# An antibody Fv against a Fic family toxin

The target is the toxin component of a Fic family toxin-antitoxin system from Actinomycetes, or possibly one domain of it.

Target sequence: MSPVIRVDVGWVLQIQSAISPLNVPIADWGVLGFMADRHKFERERGVLYYEEPASRAATFLHTALLLRPFTDYNLVVGWSCTSQYMHVSGQPLQAKDDDLYELAQAVRAQEADLRTIAQRLEAWRTG

Starting antibody Fv: VH: QVQLVESGGGLVQPGRSLRLSCAASGFSKIFSALHWVRQVPGKGLEWVSGISAFENSKVYADFVKGRFTIARDNAKNSLFLQMNSLRAEDTALYYCAKVTLGYYSSGFYFDVWGQGTTVTVSS VL: AIQMTQSPSSLSASVGDRVTITCRTSQTDSKYFNWYQQKPGKAPKLLIYDGSKLQSGVPSRFSGSGYGTDFTLTISSLQPEDFATYFCQQFYSKRAAFGQGTKVEIK

Predicted structure:
């Protein structure tokens, strides 16, 4: 029912610039491109890999934590992208910092995957 | 609320080492970067070092390079500064200070300070 | 390294005076420029952030302005509690620096 929101690298960089000093370097431009595009990858023509807003939003946090497109602030940028994507998809979030910290540690340790992120996002919706 | 309490200061001879601690409470482990700032008695403030929240990325002032090491232990809510090869000019009051990070945060500044711990480097 | 130079290093003023403190930074495209007040025996207290934004709870007689590398803190009508030392401070690329301070003393 809700339209699929598609974003790009410019959107990610605007979010990054709102969080941290403008000159924090990009560590890997290829990973940044992947982070920006992953949510809208198609399994087949017209069929997305990530069919639910929470699954699409989870791709930003997951990619940022594991592949580290920036030299620093990857959790903050990744989470901000995930949270903003849920907001523009009509599903705003509210999460406690300690809960997000525990999820991020689990993802970095590869004890939690994209599905786990998406399930937590669904539980944190306010609307 | 966020509280920062420094300890570990004291009198040491030049060339020796000292480890400062900062007990922190009430802060976000994700959205709080932690820093050391020092002040020579009767003089100005001097930034020493910082460590990012989750990534634990470390930065140092040029004068510190190679002698001091910053670390944080989020399980114990603690920040540390290992100071080696101390010199007389390292004599100062050392503050622990916090910076809040986040999307739409209302600025980028030291929002909480501790009371400081005094380091005196003297023969 | 960020170089920050405050002027003057000290000044004497009377209650009711308008006080102006300037700070120049070596960073030509400066963001995250802040002003702090420090009283003896106390940690610094934030007054102004992002060059001109007043921190919650700070009296409106404090104001900040600036462009490029030159920034100014103004106290429009000095009060007895404003006798203190003032510092400019900046973040750039995760690093920080402070000006050397300006001591405001009672005349």

The target's site combines a largely hydrophobic helical surface around L75, V76, L100 and Y101, bordered by D97 and R108, with loops bearing D72, Y73, S20 and P21. Numbering is sequential along each chain. Antibody residues are marked heavy or light, and unmarked residues belong to the target. Every structure and binding effect described here is computed rather than measured.

## Heavy S28→H + heavy F54→L

In the starting antibody, heavy S28 hydrogen-bonds to D97, and heavy F54 lies among L65, L75, Y101, A104, Q105 and R108. The replacements are predicted to render the binder far less potent at binding the target. No reliable pose emerges, so contacts cannot explain the loss, although removing a well-surrounded ring is a plausible cause.

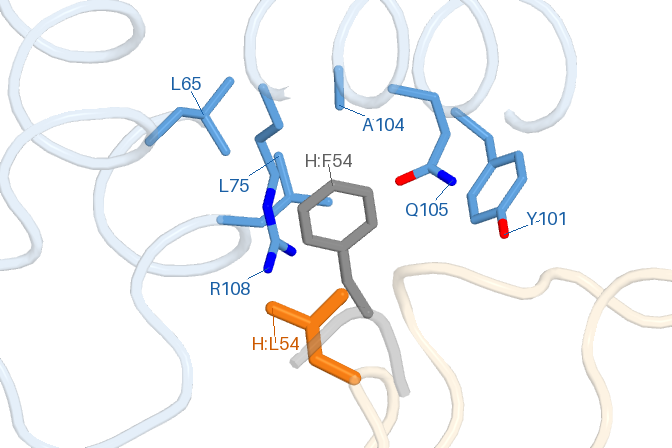
Heavy F54→L, with the old side chain gray, the new one orange, and target residues including L75, Y101 and R108 blue. These views use one predicted model apiece and draw its polar contacts as dashes; a bond that most other predictions lack is treated as absent in the text.

## Heavy F31→H + heavy E55→F

Heavy F31 touches V76, W79, D97 and L100. Heavy E55 meets D72, hydrogen-bonds to the backbone of target N74 and L75, and forms a salt bridge with R108. Set against the current lead, the variant is a far weaker binder in prediction. Its pose is uncertain. Either a more polar ring on a hydrophobic surface or the loss of the carboxylate's bonds could be responsible.

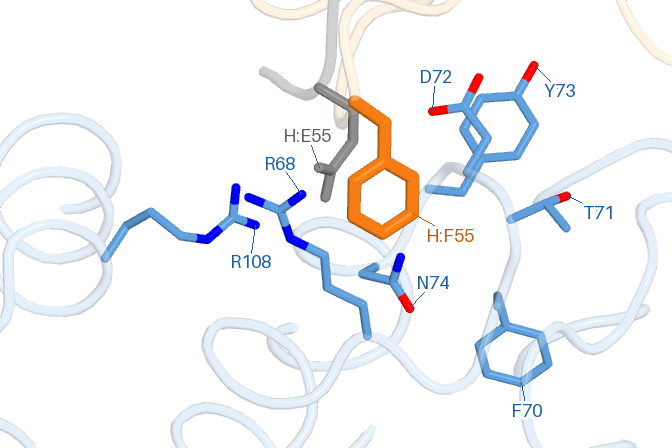
Heavy E55→F, laid onto the earlier design's pose, with target D72, Y73, N74 and R108.

## Heavy G102→L

Heavy G102, in CDR-H3, grazes I19 and V76. The variant is predicted to bind about as tightly as the current lead. Leucine only brushes I19, so its added bulk apparently finds little to cover, and glycine stays.

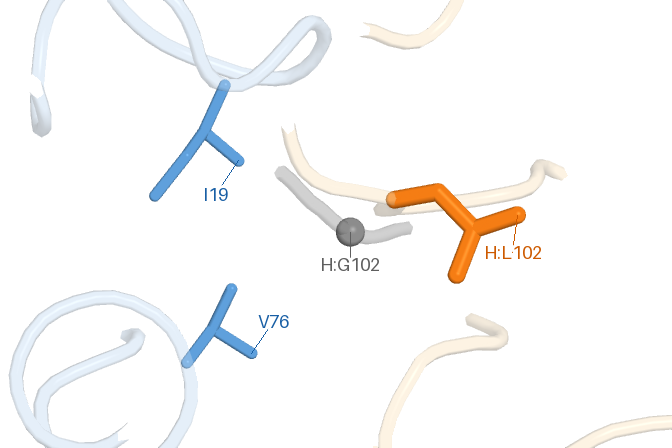
Heavy G102→L with target I19 and V76.

## Heavy Y104→S

Heavy Y104, further along that loop, just reaches Q84. Computed binding after the replacement is on par with that of the current lead. Serine makes no lasting contact, which suggests that the ring contributes little. The lead is unchanged.

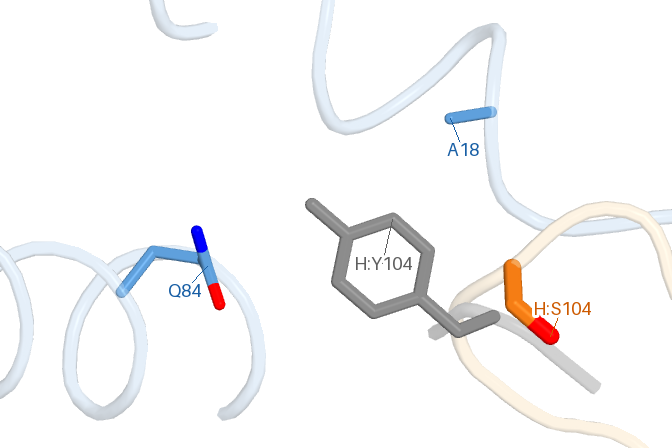
Heavy Y104→S with target A18 and Q84.

## Heavy F108→I

Heavy F108, also in CDR-H3, rests on P21. The replacement leaves the binder neither more nor less potent in prediction, and is not kept. Isoleucine lies against S20 instead, apparently exchanging one modest loop contact for another.

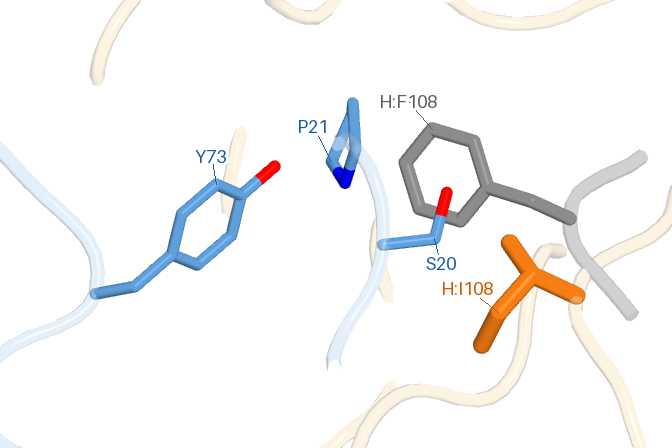
Heavy F108→I with target S20, P21 and Y73.

## Heavy A33→E + light S93→Q

Heavy A33, in CDR-H1, has no stable partner, and light S93, in CDR-L3, skims P21 and N23. Set against the current lead, the variant is a stronger predicted binder, and both replacements are carried forward.

Heavy E33 hydrogen-bonds to Y73, while light Q93 makes no persistent contact. Heavy E55 trades its D72 contact and R108 salt bridge for contact with Y73, and the framework residue heavy N74 meets Y101. The new hydrogen bond is the likeliest benefit, though neither replacement is tested alone.

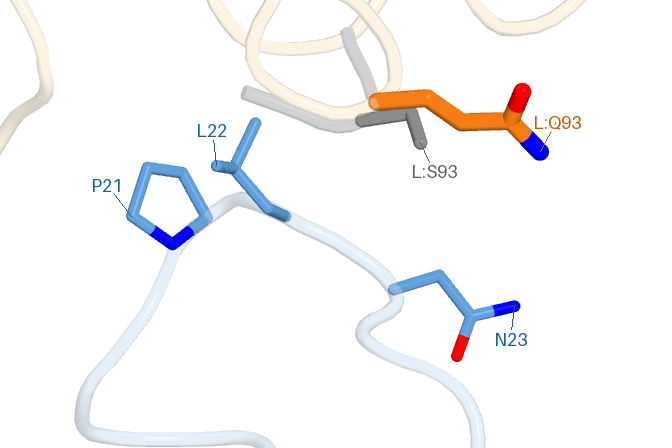
Light S93→Q with target P21, L22 and N23.

## Heavy F54→N + heavy F108→G

Heavy F54, in CDR-H2, occupies the patch around L75 and Y101, and heavy F108 covers P21. The variant is predicted to bind far less tightly than the current lead. Asparagine leaves the patch and only grazes D72 and Y73, glycine scarcely reaches P21, and heavy E55 loses its hydrogen bonds to the target backbone. Removing both rings probably costs nonpolar burial and unsettles neighbouring contacts.

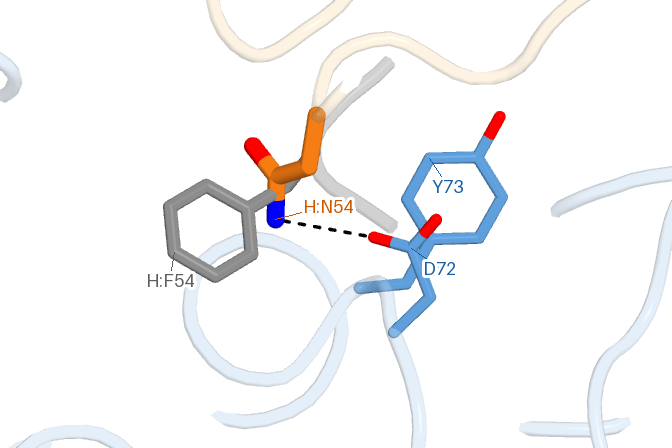
Heavy F54→N, with the old binder laid onto the new pose, beside target D72 and Y73.

## Heavy K29→F + heavy F31→W

In the current lead's CDR-H1, heavy K29 lies along Y101 and heavy F31 contacts V76 and D97. Modelled binding after these replacements is far worse. Tryptophan adds contacts with L75 and L100 and a hydrogen bond to the D97 backbone, but heavy I30 loses L75 and L100, and heavy F29 finds no steady partner. The larger ring may simply take over its neighbour's surface, although losing the lysine could matter as much.

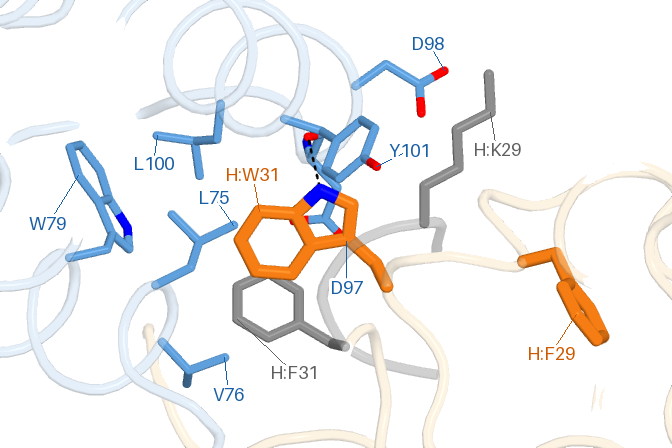
Heavy K29→F + heavy F31→W with target L75, V76, D97, L100 and Y101.

## Heavy I30→V + heavy L101→I

Heavy I30 sits against L75, D97, L100 and Y101, and heavy L101, in CDR-H3, touches Y73. The pair renders the binder more potent in prediction, and this design becomes the current lead.

Valine gives up D97 but keeps the hydrophobic partners, while isoleucine reaches V76 as well as Y73. Heavy E55 regains its salt bridge with R108. Better fit at similar hydrophobicity is the likely reason, but the credit cannot be divided between the replacements.

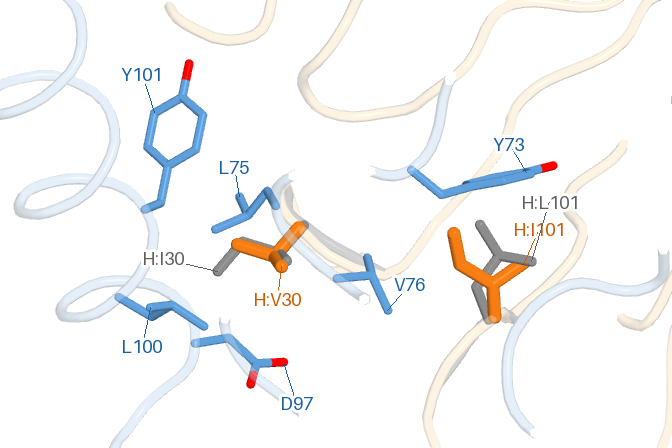
Heavy I30→V + heavy L101→I with target Y73, L75, V76, D97, L100 and Y101.

## Heavy S28→R + heavy I101→L

Heavy S28 hydrogen-bonds to D97, and heavy I101 spans Y73 and V76. Set against the current lead, the variant is a weaker predicted binder. Arginine touches D97 but, despite its opposite charge, forms no salt bridge or hydrogen bond, and leucine loses V76. These losses seem to outweigh the new bonds from heavy K29 to D97 and D98.

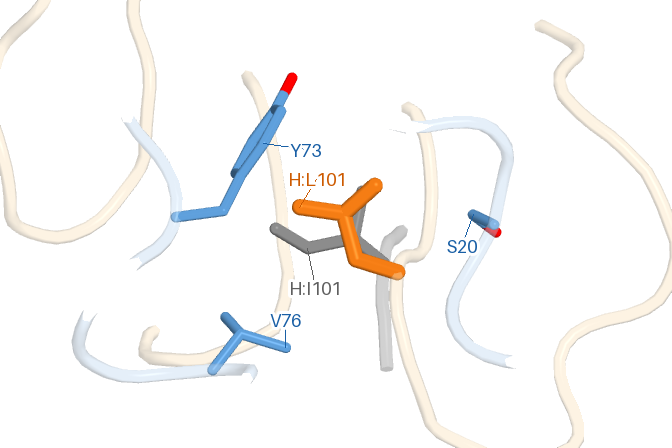
Heavy I101→L with target S20, Y73 and V76.

## Heavy A53→P

Heavy A53 precedes heavy F54 in CDR-H2 and has no regular contact with the target. The variant is predicted to bind more tightly than the current lead, and succeeds it. Proline only brushes Y73, so contacts do not explain the gain. Its ring restricts the backbone and may hold the loop in a shape suited to binding.

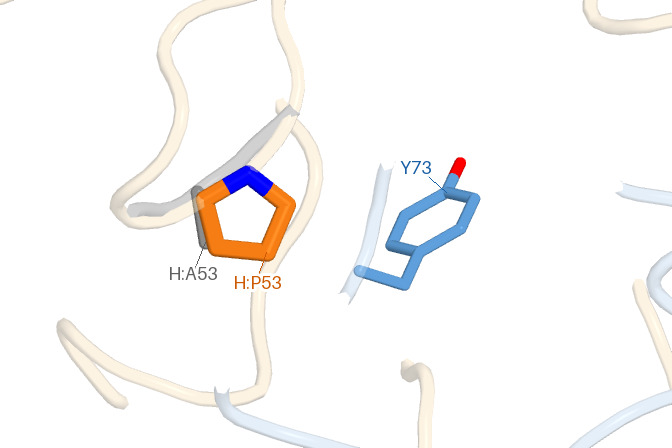
Heavy A53→P with target Y73.

## Light Y32→M

Light Y32, in CDR-L1, leans on P21. Computed binding after the replacement is on par with that of the current lead, which is retained. Methionine reaches both P21 and L22, but heavy F108 loses P21, and the changes may cancel.

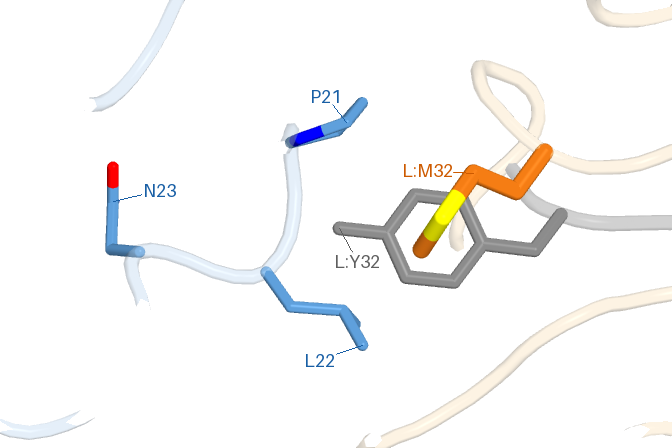
Light Y32→M with target P21, L22 and N23.

## Heavy K29→F + heavy Y103→E

Heavy K29 contacts Y101, while heavy Y103, in CDR-H3, lies across I15, A18, I19, S80 and Q84. The replacements are predicted to render the binder far less potent. Glutamate holds none of the tyrosine's contacts, heavy F29 merely grazes D97, and heavy V30 loses L75 and L100. A charge probably suits the partly nonpolar patch poorly, though the phenylalanine, also present in an earlier weakened design, may share the blame.

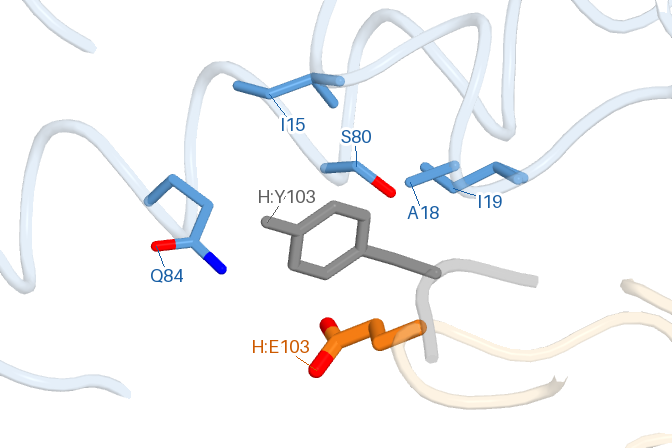
Heavy Y103→E with target I15, A18, I19, S80 and Q84.

## Heavy F54→K + light Y32→L

Heavy F54 fills its patch between L65, L75, Y101 and R108, and light Y32 touches P21. Set against the current lead, the variant is a far weaker binder in prediction. Lysine keeps only L75 and R108, placing like charges close together, and heavy E55 loses its salt bridge. Light L32 contacts P21 and L22, as the tolerated methionine does, so suspicion falls mainly on the lysine.

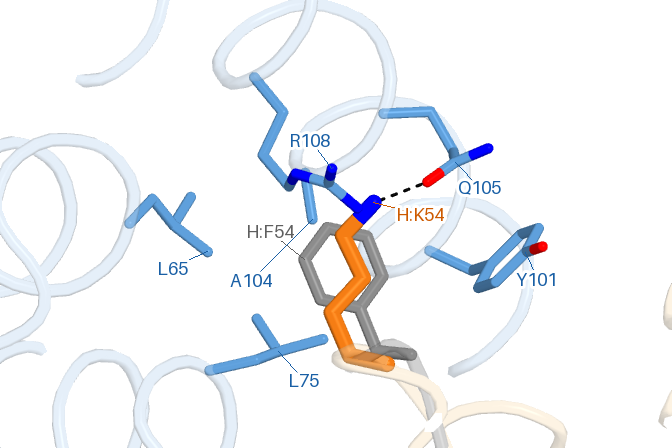
Heavy F54→K with target L65, L75, Y101, A104, Q105 and R108.

## Heavy E33→Q + heavy Y103→M

Heavy E33 hydrogen-bonds to Y73 but sits near the similarly charged D72, and heavy Y103 covers the patch around I19 and S80. The variant is expected to bind about as tightly as the current lead, and is not adopted. Glutamine keeps the hydrogen bond without the charge, methionine retains only S80, and heavy S57 loses its bond to D72. Relief of repulsion may offset the lost contacts, or each change may matter little.

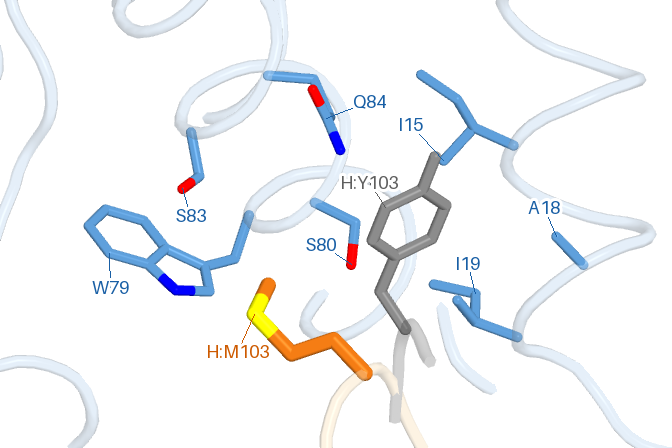
Heavy Y103→M with target I15, A18, I19, S80 and Q84.

## Heavy T100→R + heavy Y104→W

In CDR-H3, heavy T100 lightly touches S20, as heavy Y104 does Q84. Predicted binding after the replacements matches that of the current lead, which stands. Arginine finds no consistent partner and tryptophan only skims A18 and Q84, suggesting that both positions are peripheral.

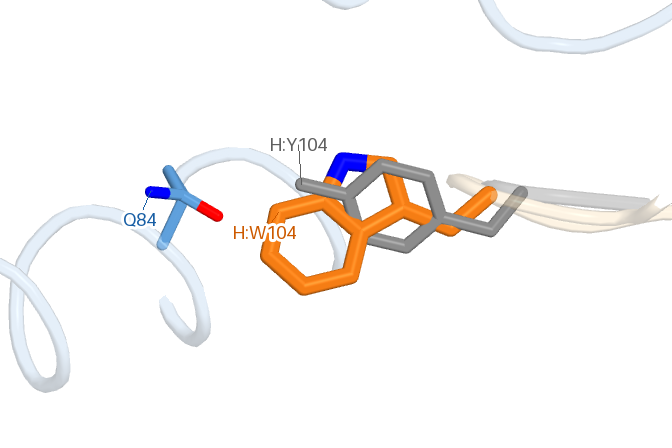
Heavy Y104→W with target Q84.

## The resulting antibody

The best design carries heavy I30→V + heavy A33→E + heavy A53→P + heavy L101→I + light S93→Q. It is predicted to bind far better than the starting antibody, and its interface is modelled with confidence.

Final sequence: VH: QVQLVESGGGLVQPGRSLRLSCAASGFSKVFSELHWVRQVPGKGLEWVSGISPFENSKVYADFVKGRFTIARDNAKNSLFLQMNSLRAEDTALYYCAKVTIGYYSSGFYFDVWGQGTTVTVSS VL: AIQMTQSPSSLSASVGDRVTITCRTSQTDSKYFNWYQQKPGKAPKLLIYDGSKLQSGVPSRFSGSGYGTDFTLTISSLQPEDFATYFCQQFYQKRAAFGQGTKVEIK

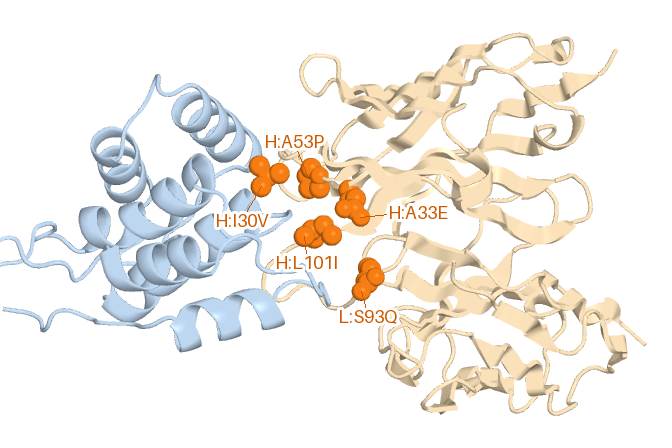
The final complex, with the target pale blue, the binder pale orange, and side chains that differ from the start as orange spheres.

## What the target asks of a binder

The predictions favor a hydrophobic centre supplied by the heavy chain. Heavy F54 covers the patch around L75 and Y101, heavy V30 and heavy F31 cover the adjoining helical surface, and heavy I101 bridges Y73 and V76. Proline at heavy 53, the only replacement shown to help by itself, probably supports this arrangement through loop shape.

Around that centre they favor polar groups with well-placed partners: heavy S28 for D97, glutamate or perhaps glutamine at heavy 33 for Y73, heavy E55 for R108 and the target backbone, and heavy S57 and light K94 for D72. Heavy 103 appears to suit a sizeable uncharged side chain. Heavy 100, 102 and 104 accept the changes tried without gain, as do heavy 108 with isoleucine and light 32 with methionine.

The predictions disfavor designs that remove the ring at heavy 54, put phenylalanine at heavy 29 or 55, histidine or tryptophan at heavy 31, a bulky residue at heavy 28, glycine at heavy 108, or a negative charge at heavy 103. All these warnings come from paired replacements, and the best supported is to keep heavy F54.